Mutating a nanobody against a YlbF family regulator

The target is a YlbF family regulator from Eubacteriales, possibly a single domain of it: MSALDKAFEMCIELGKIVAQTEEYKRFKESEYKLLHDEEARSLIENLQVLQMENQKKKLAGLEPTKEEEDKLKDMEKLALQNPLVKVSHYSNTKFHELMKTISSKIKEGITSCEK

The starting nanobody, numbered sequentially along the chain as the target is: QVQLVESGGGLVQAGGSLRLSCAVSGRLSIRSLVGWFRQAPGKEREFVATILWRPGNTLYADSVKGRFTISRDTAKNMVFLQMNSLKIEDTALYYCAVQHLGFGQPPNSEDDVDYWGQGTQVTVSS

This is the structural model for those sequences.
């Protein structure tokens, strides 16, 4: 078995463990609840449309105005008043942080061999 | 976990068309962007196009606007890139990418992609 084959097998086992974490479970539960609540879903969809529109301007070589930036921030504040959106935002952030930590641990392993 | 499998690449003459497919294994959320990046030999990977899983809004790089069309089939969990009027400069390895779009994140950022496919080669000949 090559080192690459072994590394791939270990990544699959790591993924199975990640699927058992509270961070993953809370992320999955929050996404399910968000999908099944029309008000919360609509808030997120409206916010994402604004993000896409601001990005279209940037790709055309322009910057969003202060008013456009403030509108996005105001929509974020409004969305976070919804309990399902707030929980979803928090659980998403925590799961993303977990995945970044795993990546950092892999780098740590590589670096430990460079003495 | 999300896995991505690209298909539909190949060799085509300039002015021709190809349709790339990306099959998504796993559940996509209402925050998911599914899109395409490409990397030509000796160049950095660049954004091509992306689509919000819901409600389906699209974004294109200026270099492909009007020639490429991204679409999705939510029932089949698939995303497609229709490439028309292909140019030699479109020759690249094309990657399917999934980003979970968070507050304040740009929707076309390579650094914010959560999952990558293995890529499918598109070669445009004269």
């Amino acid at each position: 078995m090559s080192a690459l084959d072994k590394a791939f097998e270990m990544c699959i086992e790591l993924g199975k463990i990640v699927a058992q974490t509270e961070e993953y479970k809370r992320f999955k539960e929050s996404e399910y609840k968000l999908l099944h609540d029309e008000e919360a879903r609509s808030l997120i969809e409206n916010l994402q449309v604004l993000q896409m529109e601001n990005q279209k301007k940037k790709l055309a070589g322009l910057e969003p105005t202060k008013e456009e930036e403030d509108k996005l921030k105001d929509m974020e504040k409004l969305a976070l008043q919804n309990p399902l959106v707030k929980v979803s935002h928090y659980s998403n952030t925590k799961f993303h942080e977990l995945m970044k930590t795993i990546s950092s641990k892999i780098k740590e392993g590589i670096t430990s061999c460079e003495k | 976990q999300v896995q991505l499998v690209e298909s539909g690449g190949g060799l085509v003459q300039a002015g021709g068309s190809l349709r790339l497919s990306c099959a998504v294994s796993g559940r996509l959320s209402i925050r998911s962007l599914v899109g395409w990046f490409r990397q030509a030999p000796g160049k950095e990977r660049e954004f091509v196009a992306t689509i919000l899983w819901r409600p389906g809004n699209t974004l294109y790089a200026d270099s492909v606007k009007g020639r490429f069309t991204i679409s999705r089939d939510t029932a089949k969990n698939m995303v497609f890139l229709q490439m028309n009027s292909l140019k030699i400069e479109d020759t690249a390895l094309y990657y399917c990418a999934v980003q979970h779009l968070g507050f304040g994140q740009p929707p076309n950022s390579e650094d914010d992609v959560d999952y990558w496919g293995q890529g499918t080669q598109v070669t445009v000949s004269s």

Every structure and outcome here is a computational prediction, and nothing has been measured.

The first mutant, G104P in CDR3, is predicted to be strongly deleterious. The original glycine only grazes target Q51 and E76, and with proline the model finds no convincing way to dock the nanobody. With so little contact to lose, the loop may depend on a backbone shape that glycine allows and proline forbids.

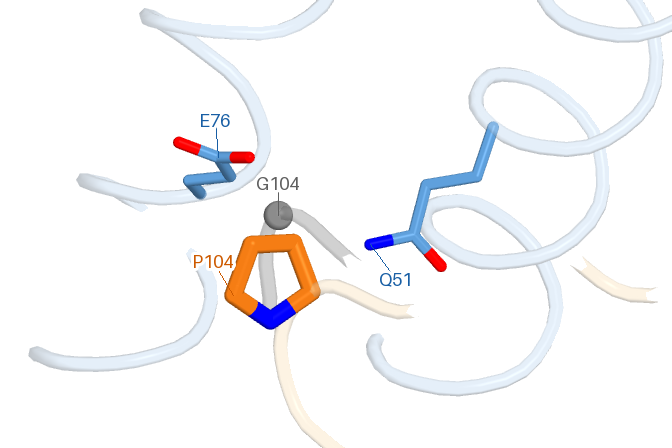
G104P beside target Q51 and E76, with the old side chain in gray, the new one in orange and target residues in blue. Dashes in these pictures mark polar contacts in a single prediction; the text counts only contacts that most of the models share.

Combining F103K with G104R in CDR3 makes the nanobody far less likely to bind, by the model. F103 normally rests against target I44, L47, E76, L80 and H89, whereas the mutant has no reliable pose. Putting positive charge into this largely nonpolar patch could be costly, but so could losing the glycine.

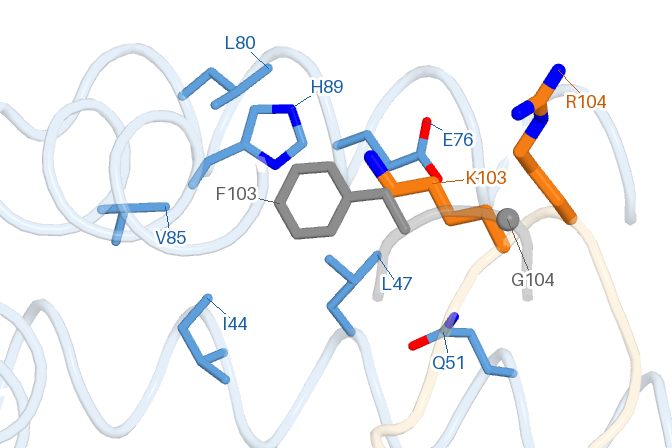
F103K and G104R, laid onto the earlier design's pose, near target I44, L47, E76, L80 and H89.

With L52E and L59D in CDR2, predicted binding is much weaker. Binder L52 lies on target Q48 and M52, and binder L59 on target Q55, K56 and L59. The acidic mutant cannot be placed with confidence. Both leucines probably provide nonpolar cover that carboxylates cannot, even with a target lysine nearby.

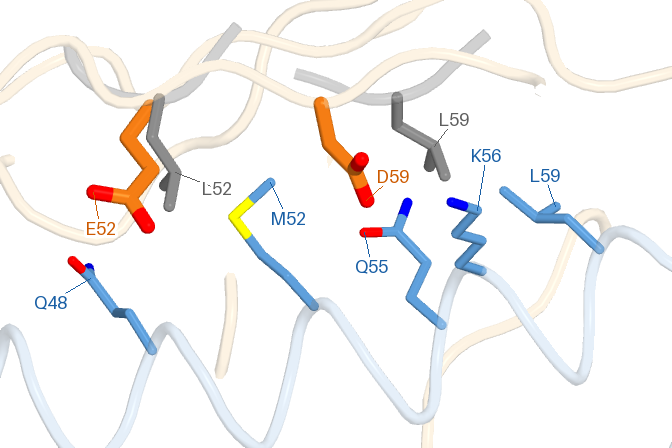
L52E and L59D with target Q48, M52, Q55, K56 and L59.

The triple mutant L33F, T58P and D114L, spanning all three CDRs, is predicted to be highly deleterious. In the starting design, L33 sits against target M52, T58 brushes target M52 and K56, and D114 just reaches target H96. No dependable complex emerges afterwards. The larger ring or the proline's backbone restriction could be responsible, but none of the mutations is tested alone.

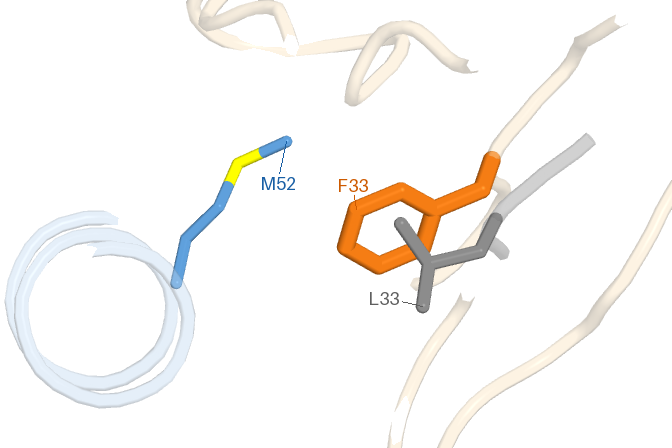
L33F next to target M52.

L33I in CDR1 together with L101E in CDR3 is predicted to be neutral. Binder residue 33 leaves target M52 and only skims Q48, while residue 101 gives up target Q48 and Q51 for a faint contact with N92. Hydrogen bonds to target E31 and Q51 also go. Gains elsewhere may compensate: binder I30 reaches target L35, binder L52 reaches V49, and the R31 backbone bonds to Q48. The starting design remains the current lead.

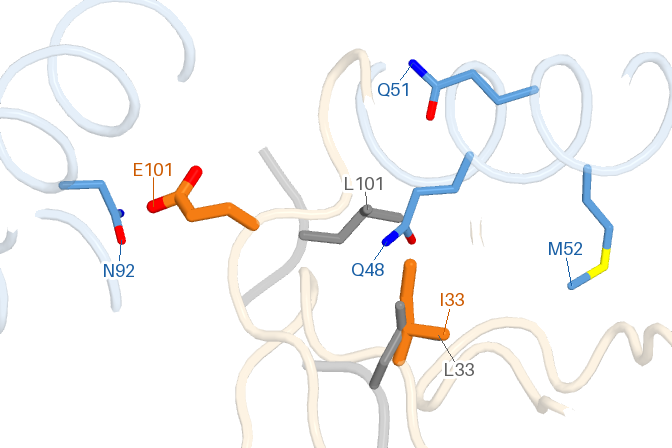
L33I and L101E among target Q48, Q51, M52 and N92.

L59W alone leaves the nanobody much less likely to bind, by the model. The CDR2 leucine fits against target Q55, K56 and L59, but tryptophan yields no trustworthy pose. Hydrophobicity by itself seems insufficient here, and the indole may be too big or the wrong shape.

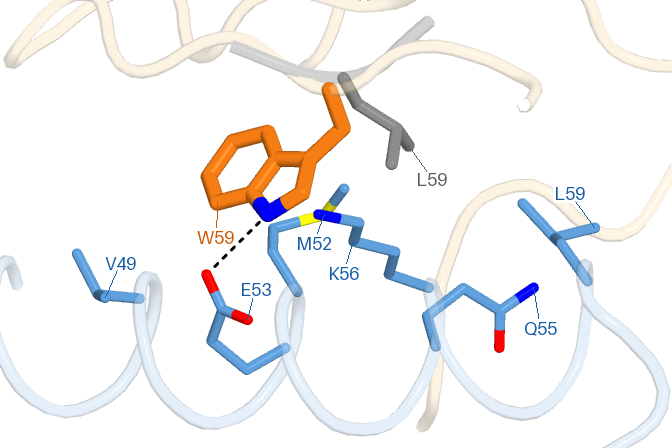
L59W with target V49, M52, E53, Q55, K56 and L59.

The CDR3 pair L101Y and F103Q is predicted to bind more weakly. L101 had rested on target Q48 and Q51, and F103 in the patch around target L47 and L80, but the mutant's placement is uncertain. A polar amide is plausibly a poor substitute for the phenyl ring, although the bulkier tyrosine may contribute.

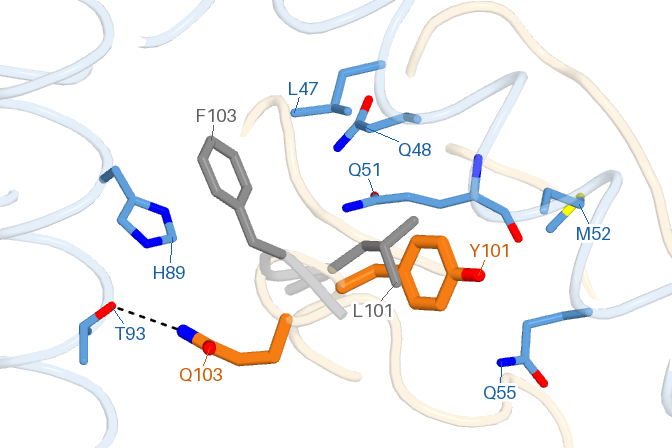
L101Y and F103Q near target L47, Q48, Q51 and H89.

G102L with F103I, also in CDR3, is predicted to be beneficial. L102 retains the glycine's backbone hydrogen bond to target Q51 and adds side-chain contact with N92. I103 no longer reaches target I44 but keeps L47, E76, L80 and H89, so this patch does not appear to need an aromatic ring. CDR1 adjusts too: I30 trades target L34 for L35 and makes a backbone bond to Q48, while R27 no longer sits close to the like-charged target K28. Neither mutation can be credited separately, and both pass into the current lead.

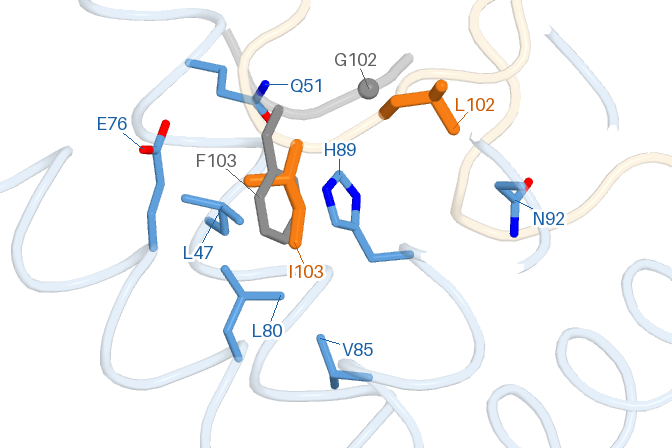
G102L and F103I with target L47, Q51, E76, L80, H89 and N92.

Adding P55V in CDR2 gives a nanobody predicted to bind more tightly. The proline hardly meets target V49, whereas valine settles against target E45, presumably along the nonpolar part of its side chain. Binder T58 gains a backbone hydrogen bond to target K56, binder L59 reaches target M52, and I30 returns from target L35 to L34. Removing the proline may let the loop seat more closely. V55 joins the current lead.

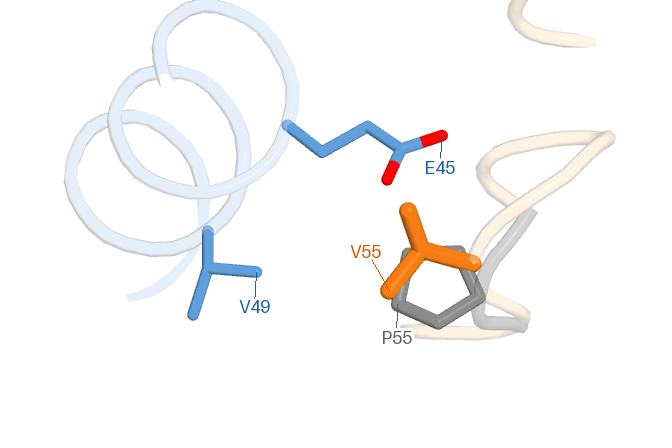
P55V near target E45 and V49.

The model rates the combination of L59F in CDR2 with L102Y and D111E in CDR3 as far less likely to bind. Binder F59 keeps target M52 and K56 but loses target Q55 and L59, and the backbone bonds from T58 to target K56 and from Q105 to target Q51 disappear. Y102 makes the same contacts as the leucine, and residue 111 goes from a marginal contact to none that persists. Given the tryptophan result, the ring at 59 is the likeliest cause, though it is not isolated.

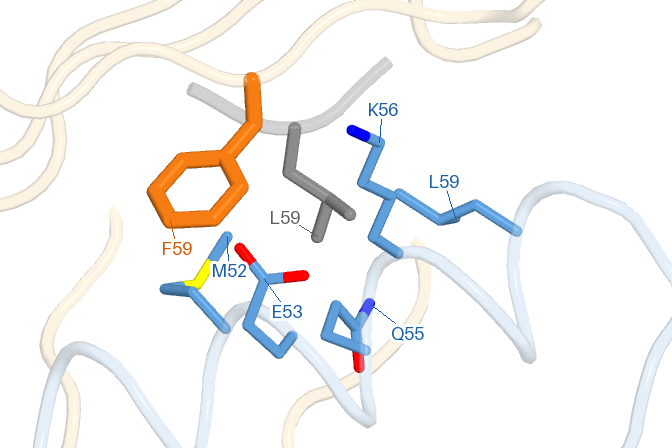
L59F against target M52, E53, Q55, K56 and L59.

In CDR1, I30V with R31N leaves predicted binding essentially unchanged. Valine keeps target L34 and R41 and picks up L35 and I44, but loses E45 and the backbone bond to Q48. Asparagine replaces the arginine's salt bridge to target E31 and hydrogen bond to S88 with a hydrogen bond to N92. Gains and losses seem to cancel, and the pair is not kept.

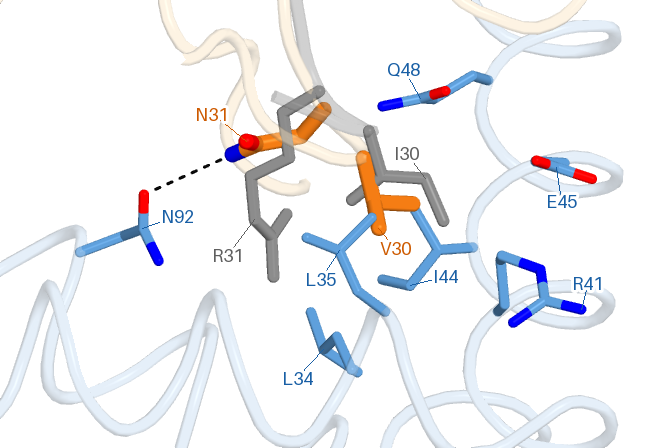
I30V and R31N with target L34, L35, R41, I44, Q48 and N92.

I30Q, N57V and Q105L, one in each CDR, are together predicted to be deleterious. Q30 touches target L34 and L35 but lacks the isoleucine's contacts with R41, E45 and Q48. Binder residue 57 shifts from target V49 to M52, and L105 only grazes target Q51, where the glutamine had a backbone hydrogen bond. A polar side chain may suit the leucines around position 30 poorly, but the blame cannot be divided.

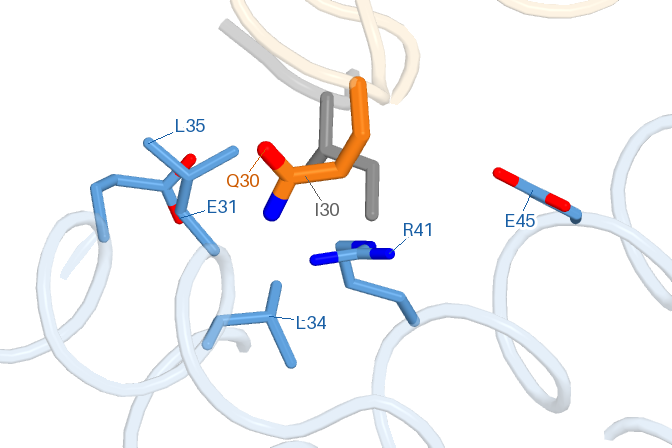
I30Q near target E31, L34, L35, R41 and E45.

By itself, I30V is predicted to be neutral. Valine again lies against target L34, L35, R41 and I44, giving up E45 and the Q48 bond, while binder R31 gains packing with target I44 and S88. Either branched aliphatic residue seems to serve, and the current lead keeps isoleucine.

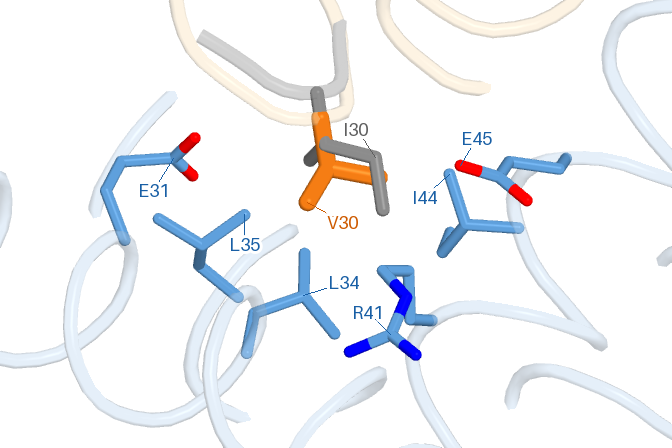
I30V with target L34, L35, R41, I44 and E45.

P106A in CDR3 leaves the nanobody about as likely to bind, by the model. Proline and alanine both make only glancing contact with target Q55, which fits a peripheral position. Binder T58 loses its backbone bond to target K56 at no evident cost. The mutation is not carried forward.

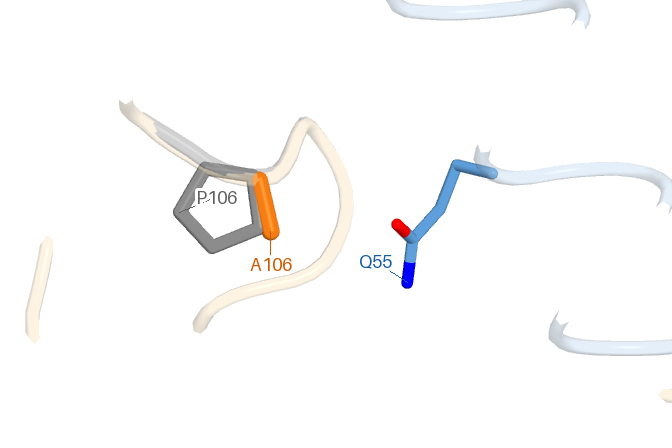
P106A beside target Q55.

The I103R mutant is predicted to bind more weakly. Arginine forms a salt bridge with target E76 but abandons L47, L80 and H89, and neighboring L102 loses both target Q51 and N92. The ion pair apparently cannot repay the lost packing, which agrees with the earlier mutants carrying lysine or glutamine here.

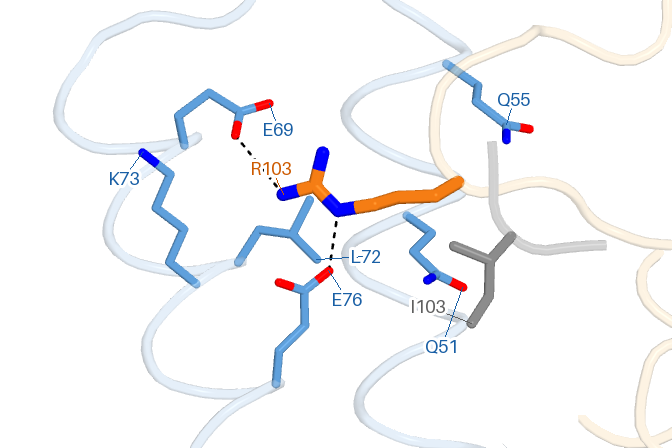
I103R, with the old binder laid onto the new pose, near target Q51, Q55, K73 and E76.

Changing three consecutive CDR1 residues, I30V, R31N and S32N, is predicted to be beneficial. V30 covers target L34, L35, R41 and I44, this time keeping the backbone bond to Q48. N31 exchanges the arginine's bonds to target E31 and S88 for a hydrogen bond to Q48, and binder R54 gains contact with target L35. Since I30V with R31N was neutral, S32N makes the difference in this background. Yet neither serine nor asparagine at 32 contacts the target consistently, so any explanation is indirect, perhaps a change in loop shape. All three mutations are kept.

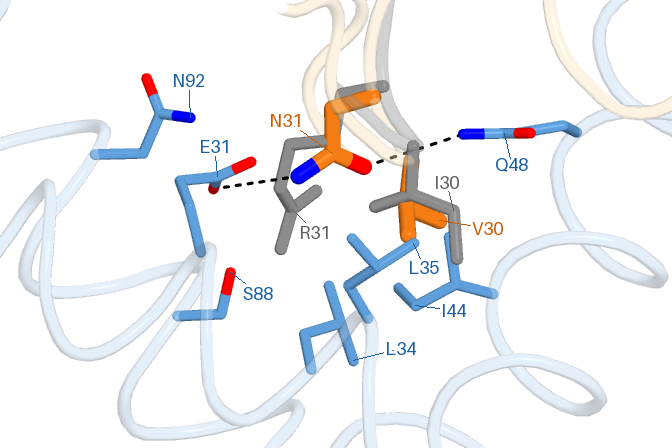
I30V and R31N with target E31, L34, L35, I44, Q48 and S88.

This mutant is the best overall. It carries I30V, R31N, S32N, P55V, G102L and F103I, has a confidently modelled interface, and is predicted to bind far more tightly than the starting design.

Its sequence is: QVQLVESGGGLVQAGGSLRLSCAVSGRLSVNNLVGWFRQAPGKEREFVATILWRVGNTLYADSVKGRFTISRDTAKNMVFLQMNSLKIEDTALYYCAVQHLLIGQPPNSEDDVDYWGQGTQVTVSS

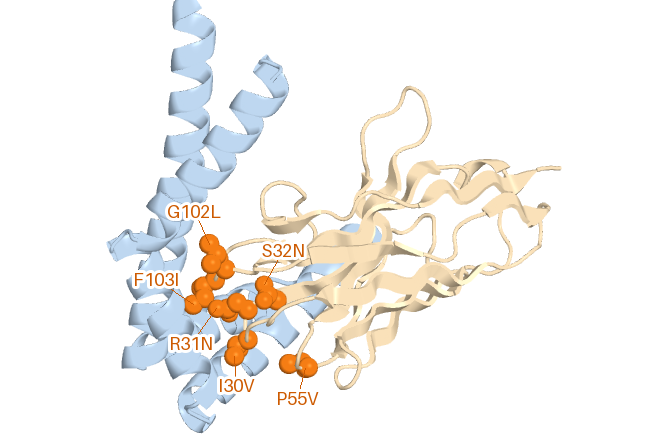
The final complex, with the target in pale blue, the binder in pale orange and side chains that differ from the start as orange spheres.

On this helical face of the target, the predictions favor moderately sized nonpolar side chains. Binder position 103 suits isoleucine or phenylalanine against target L47, L80 and H89, and position 30 suits valine or isoleucine near target L34 and R41. In CDR2, the favored design has leucines at 52 and 59 covering target Q48, M52, Q55, K56 and L59, and valine at 55 against target E45. Leucine at 102 adds contact with target N92. Hydrogen bonds to the target's glutamines complete the interface: V30 and N31 to Q48, the backbone at 102 and 105 to Q51, and N108 to Q55. Asparagine at 32 is favored alongside V30 and N31.

The predictions argue against arginine at 103, tryptophan at 59 and proline in place of G104. Less certainly, because they come only in combinations, they also disfavor lysine or glutamine at 103, phenylalanine at 59, acidic residues at 52 and 59, and glutamine at 30.